# Editing a minibinder against a Chloroflexota ATPase

The target was an ATPase from Chloroflexota: MKTNATTAEREIVVTRLLDAPRELVFDAFTQREHVVNWWVPGGTTIHEYDSRPGGLWRYSMPGPDGALLPFRIEFIEVDRPARLVYDFGVDAEGAPEPVRTSVTFEEERGKTRVTLHLMFTTVAAREEAAQYGASAGAQQALGNLAGYLATL

Starting binder: MKAMIEKEVEEFREFLEEKKIKASEVDEQLKRVEKFAEKLNKNPYFGEEFVEDLKEKMKRELEKLLQ

Folding the sequences together gives this model.
């Protein structure tokens, strides 16, 4: 009998304690006016933004050739202020499978512990993402978020 | 991840051919590639290793114009 790969073998998990209340941190992940300050670089164009379950955040950044590199977020579960689930991927036909991401927001002594679960469909996809620095990249993004939250 | 890099490099190569980018323009294109890489690295899903691999491959396409 064959054993399927466990969830842990197909995930990358990153956590950070952020110095802000849960509702603000949750809103920083889900509100247009916040995500544009930490999630994406300057020059990003937003084509569509709807953070309700089933909604899309479609955006593009210019490449070195001036052509737009298109991305999308599909919101799946939005349980304010505790849990968010979305799919991140390239906004193009024939694009690779999106990365499902689960985010939990837990209160710790007036601060918020954010835990990101990047969930891949195969162990091979997870290992490839790890080789390309996905864990460090996700941690860096939470650092950018921490910096942004400090300005509020 | 690797498939996305290959697609983006192919598109960049096509751009260089379609616009007939000259050897004299390589330094300008290198600056654009560097700036693009810096911006891409801010995205939560694109770690330094990914961005460096993509950048290196785009630079190789530009270096071919000098030969």

All structures and binding effects described here were predicted by computer, not measured in a laboratory.

1. Y45→L with E49→Q gave a poorer predicted binder than the starting design. In the binder's loop, Y45 had hydrogen-bonded to target Y86 and T101 and packed against F88, V99 and L118. Leucine, lacking the hydroxyl, lost those bonds and lay against target F71, F88 and G89. Q49 in helix 3 added a backbone hydrogen bond with target Y132, so the loop edit seemed the likelier cause.

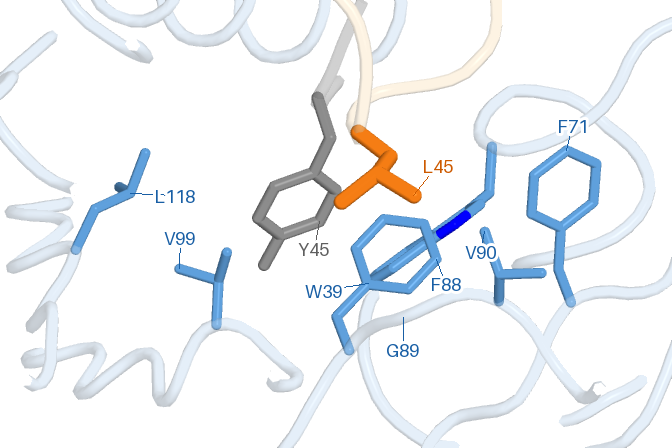
Y45→L, with the old side chain in gray, the new one in orange and target residues, including F71, F88, V99 and L118, in blue. The close-ups each come from a single predicted structure, whose polar contacts are dashed; the description keeps to bonds found in a majority of the models.

2. I5→Y with K39→S made a far poorer predicted binder, one that could not be placed reliably on the target. I5 in helix 1 had rested on target Y132, while K39 in helix 2 had touched target P41 and hydrogen-bonded to the G42 backbone. Either tyrosine's bulk or serine's short reach could have been responsible.

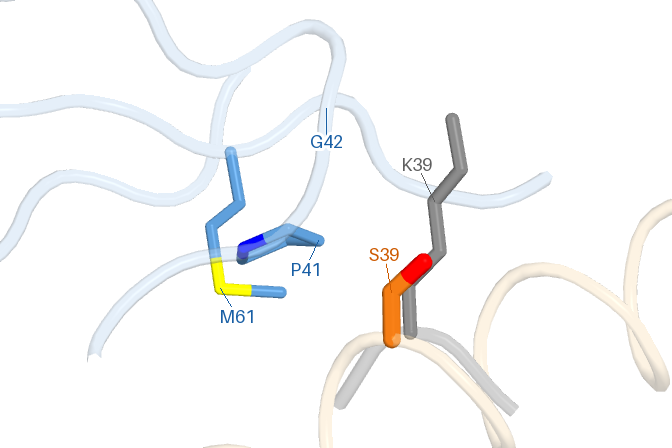
K39→S beside target P41, G42 and M61.

3. The mutant carrying Q29→E and E49→D was a poorer predicted binder. Position 29 in helix 2 still only grazed target P64, and the shorter D49 still met target Y132. Binder P44 lost its backbone hydrogen bond with target A138, a possible cost that could not be assigned to either edit.

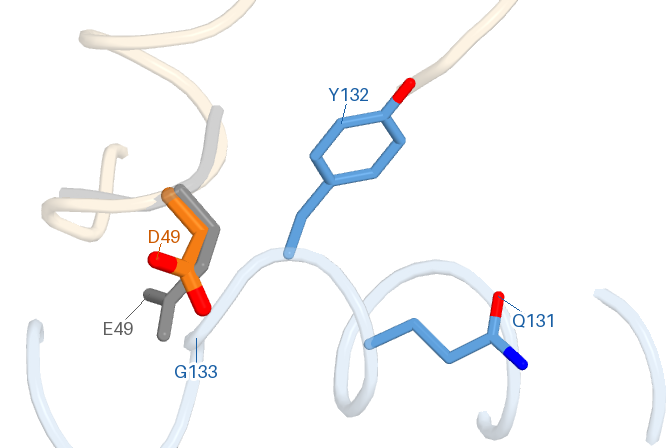
E49→D beside target Q131, Y132 and G133.

4. E11→M with P44→N produced a better predicted binder, and both edits were carried forward. In helix 1, E11 had scarcely reached target D65, whereas methionine settled against target P70 and A92, nonpolar partners suited to its side chain. In the loop, N44 gave up proline's packing with target W39 and A141 and its backbone bond to A138, only brushing G137 and Q140. The whole binder also shifted, so the gain could have come from either edit or from the new pose.

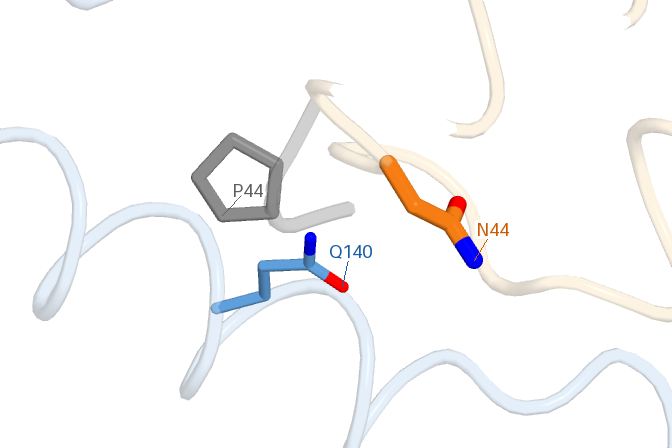
P44→N near target Q140, with the old binder laid onto the new pose.

5. I5→M with M11→N was a poorer predicted binder than the best design so far. M5 stayed against target Y132, but N11 touched only target P70 and lost A92. A short polar side chain probably suited this nonpolar patch less well, although the edits were not separated.

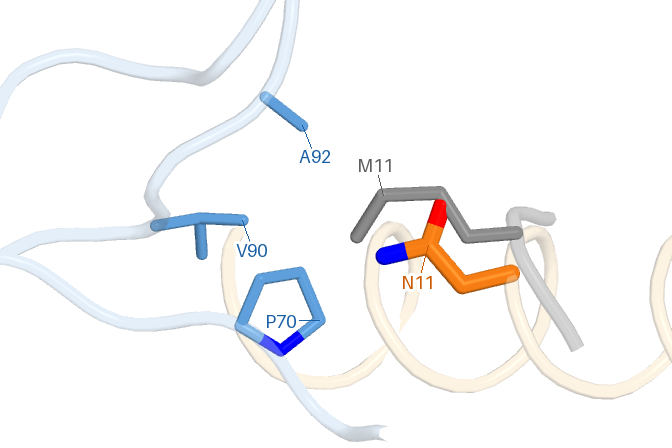
M11→N near target P70, V90 and A92.

6. F36→Y alone yielded a poorer predicted binder. This helix 2 ring kept its contacts with target P62, G63 and L69 and added P64, so the contacts did not explain the decline. One possibility was that the added hydroxyl lost access to water without finding a hydrogen-bond partner.

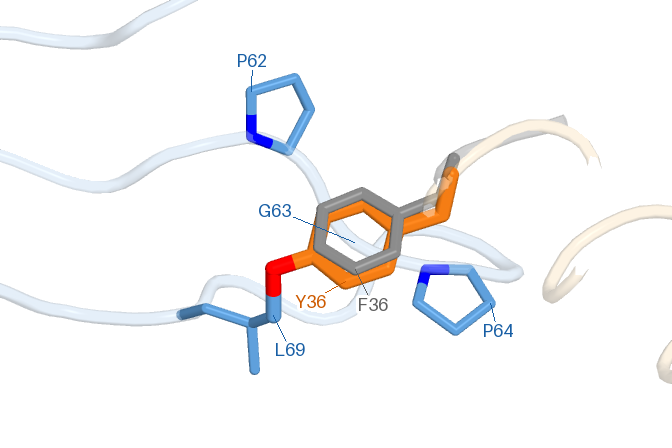
F36→Y against target P62, G63, P64 and L69.

7. K2→R with E8→R, both in helix 1, left predicted binding about the same, and neither was kept. R2 formed a salt bridge with target E128. R8 retained target L69 and F71, reached V90 and hydrogen-bonded to the P70 backbone. Losses elsewhere may have offset these gains, as binder M4, F12 and F15 parted from target F88, A67 and G66, respectively.

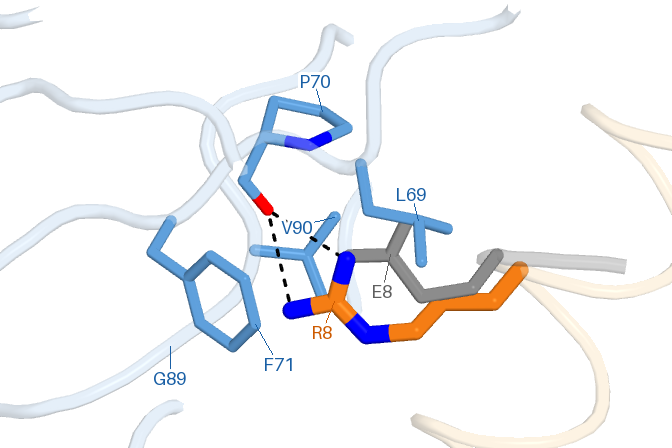
E8→R among target L69, P70, F71 and V90.

8. Combining M11→F with E49→D resulted in a poorer predicted binder. F11 met target P70 and A92 as methionine had, and D49 preserved the packing and backbone bond with target Y132. Apart from small changes elsewhere, including binder Y45 leaving target W38, the contacts offered no clear reason.

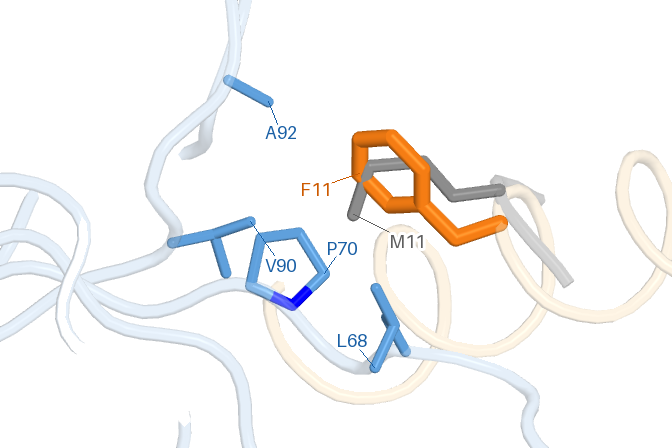
M11→F near target L68, P70, V90 and A92.

9. With M11→L and D53→S, predicted binding was essentially unchanged, and the best design so far stood. Leucine covered target P70 and A92, suggesting that another aliphatic side chain could serve there. In helix 3, S53 still touched target Y132, but the hydrogen bonds from binder positions 53 and 49 to that tyrosine disappeared at no evident net cost.

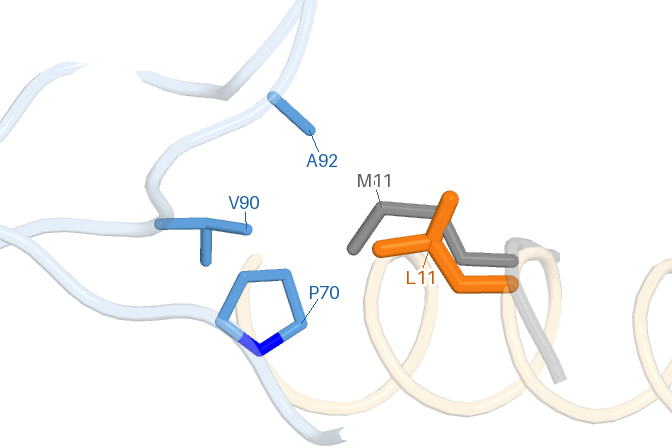
M11→L near target P70, V90 and A92.

10. N43→E made a better predicted binder and became part of the best design so far. At the end of helix 2, asparagine had only skimmed target Q140 and N144, whereas E43 made a backbone hydrogen bond to N144. That bond may have helped, though it did not show why glutamate's side chain was favored. The gain came despite binder F36 leaving target P62 and binder E49 losing its backbone bond with target Y132.

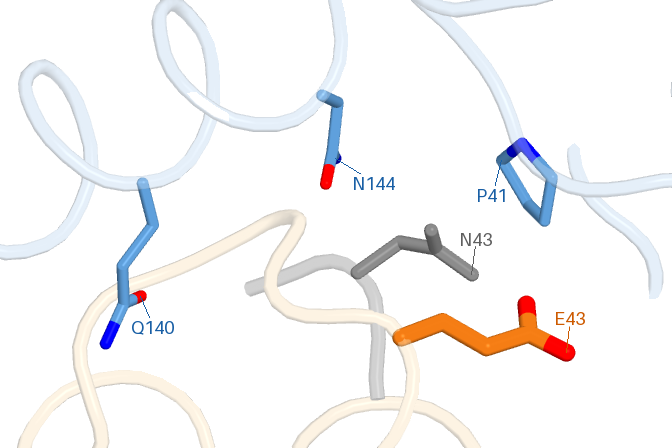
N43→E near target P41, Q140 and N144.

11. The M4→K mutant was a far poorer predicted binder. M4 in helix 1 had nestled against target F88 and V90, and lysine retained only V90. The two side chains are similar in length, so the likely problem was bringing a charge into a hydrophobic patch.

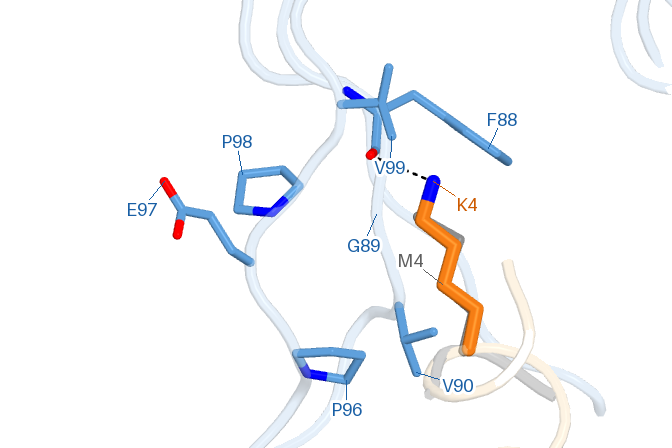
M4→K near target F88, V90 and P96.

12. K7→R with F12→L gave a far poorer predicted binder with no dependable pose. In helix 1, K7 had lain along target V90 and P96 and hydrogen-bonded to the E93 backbone, while binder F12 had covered target P64 and A67. Arginine's broader tip or the loss of the aromatic ring might have spoiled the fit.

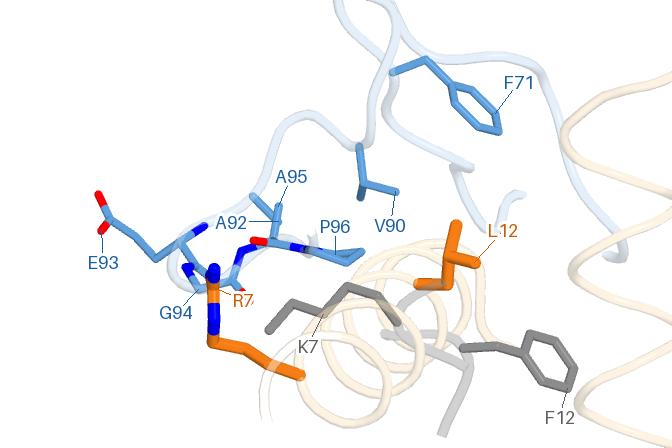
K7→R and F12→L, with the mutant laid onto the earlier design's pose, near target V90, E93 and P96.

13. K39→R made no appreciable difference to predicted binding and was not retained. Lysine now sat at the fringe of target P41 and G42, and arginine reached the G42 backbone with a hydrogen bond. Such a bond may earn little when it merely replaces one with water.

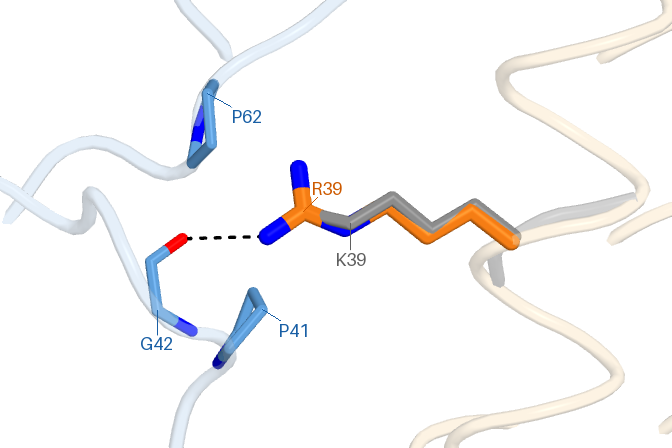
K39→R beside target P41, G42 and P62.

14. R32→L with E49→P was a better predicted binder, and both edits were kept. In helix 2, L32 stayed against target D65 but gave up arginine's salt bridge. P49 extended its position's contact from target Y132 to G133, and its rigid ring may have steadied the start of helix 3. Elsewhere, binder F15 and F36 gained target D65 and P62, respectively, and binder E43 hydrogen-bonded to the target's G42 backbone. Neither edit was tested alone.

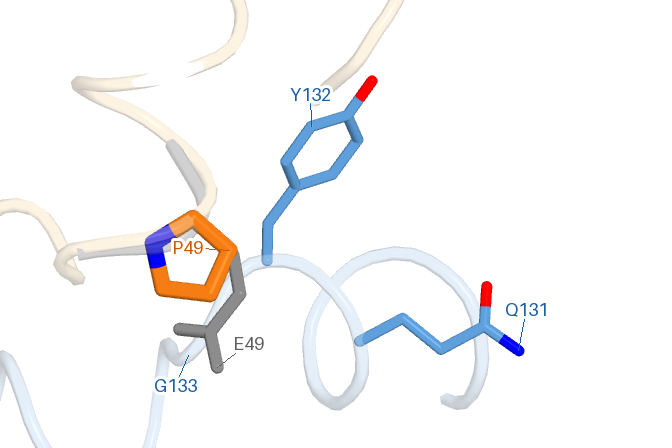
E49→P beside target Q131, Y132 and G133.

15. F15→Y with N44→P led to a far poorer predicted binder. In helix 1, Y15 traded packing against target D65 for a hydrogen bond to its backbone. The restored proline regained target W39 and A141 but lost the backbone bond to Q140, and binder Y45 returned to target Y86 and F88. Binder K39 and E43 also lost their bonds to target G42. This rearrangement around the loop may have been costly, though Y15 could have contributed.

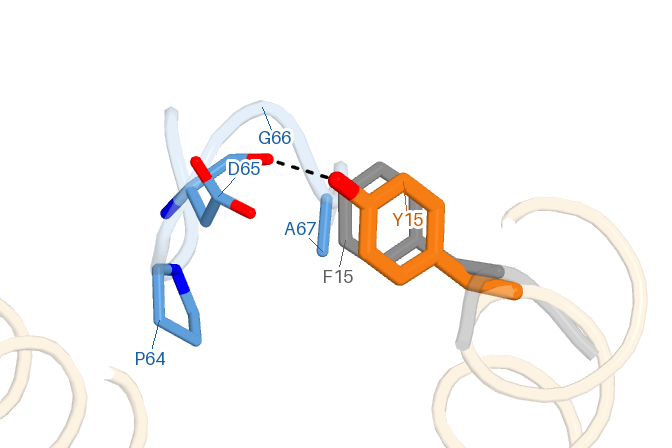
F15→Y beside target P64, D65, G66 and A67.

16. Pairing E8→Y with L54→P produced a far poorer predicted binder whose position on the target was uncertain. E8 had fitted against target L69, F71 and V90, where a ring might have been too bulky. L54 had hardly touched target L69, but proline, lacking a backbone amide hydrogen, could have broken the middle of helix 3.

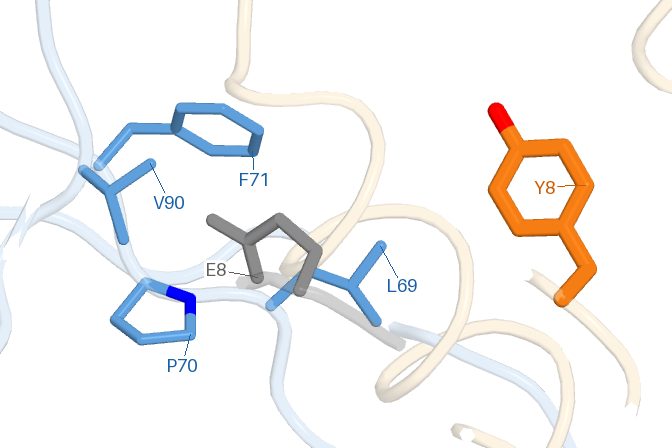
E8→Y, with the mutant laid onto the earlier design's pose, near target L69, P70, F71 and V90.

17. On its own, E8→K made a far poorer predicted binder. Lysine kept target L69, F71 and V90 and even hydrogen-bonded to the P70 backbone, but binder K7, F12 and F36 lost target V90, A67 and P62, respectively. Arginine here had been tolerated alongside K2→R in an earlier design, so disturbed packing seemed a better explanation than positive charge alone.

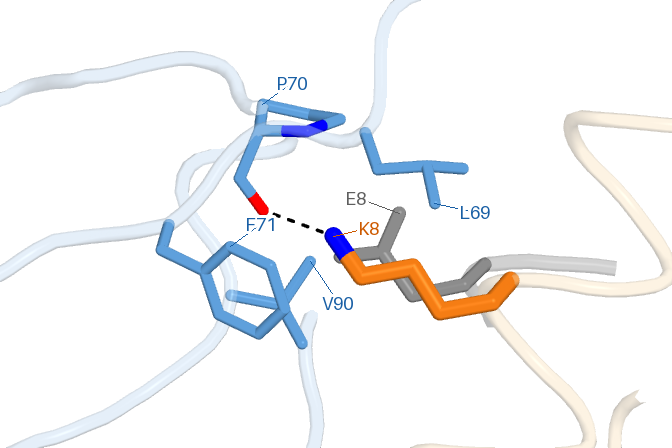
E8→K among target L69, P70, F71 and V90.

18. The mutant with F15→H and V33→M was a poorer predicted binder. Phenylalanine had spanned target D65, G66 and A67, while the smaller, more polar histidine touched only A67. M33 in helix 2 met target P64 as valine had. Reduced coverage of this target segment was a plausible cause, although methionine's extra length could also have mattered.

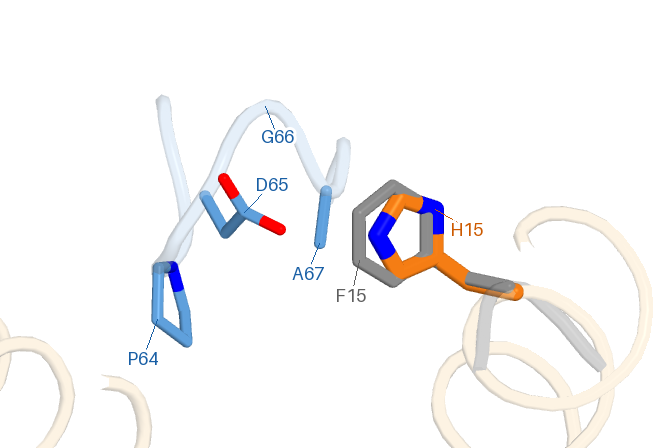
F15→H beside target P64, D65, G66 and A67.

19. L54→R gave a far poorer predicted binder, and no trustworthy complex emerged. Leucine's marginal contact with target L69 could not account for so large an effect. L54 may instead have helped hold the binder's helices together, a role that neither charged arginine nor proline would fill well.

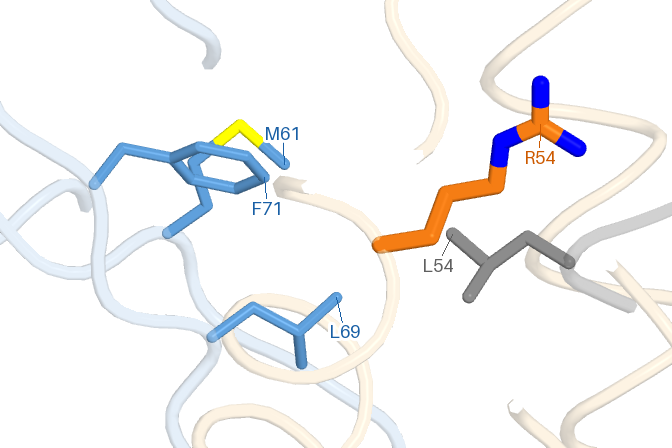
L54→R, with the mutant laid onto the earlier design's pose, near target M61, L69 and F71.

The best design overall was mutant 14, which carried E11→M, R32→L, N43→E, P44→N and E49→P. It was a far better predicted binder than the starting design, with a confidently modelled interface.

Final sequence: MKAMIEKEVEMFREFLEEKKIKASEVDEQLKLVEKFAEKLNKENYFGEPFVEDLKEKMKRELEKLLQ

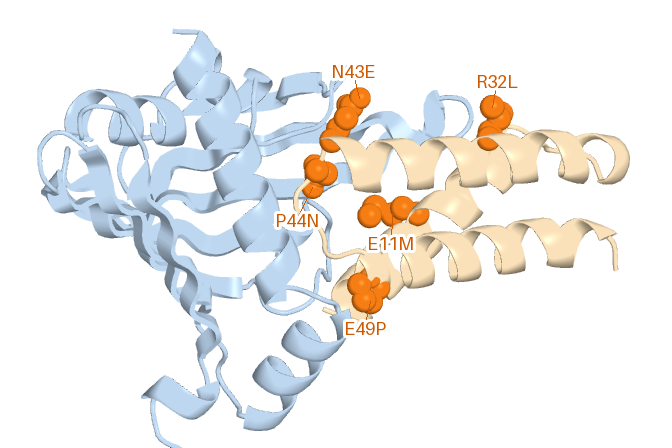
The whole final complex, with the target in pale blue, the binder in pale orange and the side chains that differ from the start as orange spheres.

Against this target, the predictions favored broad nonpolar packing along helix 1: binder M4 on target F88 and V90, methionine or perhaps leucine at binder position 11 on target P70 and A92, and binder F12 and F15 across target P64 to A67. They also favored keeping binder I5 on target Y132, and binder K7 and E8 around target V90.

In helix 2 and the following loop, the predictions preferred phenylalanine to tyrosine at binder position 36, against target P62 to P64 and L69, and glutamate to asparagine at binder position 43, beside target P41 and G42. The favored loop placed binder N44 at target Q140, with the aromatic Y45 against target W39 and A141 and binder F46 against target M61, F71 and F88. In helix 3, P49, F50 and D53 gathered around target Y132. Support for binder M11, L32, N44 and P49 came only from paired edits.

The predictions argued against lysine at binder positions 4 and 8 and against replacing L54 with arginine. Less certainly, they disfavored proline at 54, aspartate at 49 and more polar rings at 15. Extra hydrogen bonds or salt bridges did not reliably improve predicted binding, especially when existing packing was lost along the way.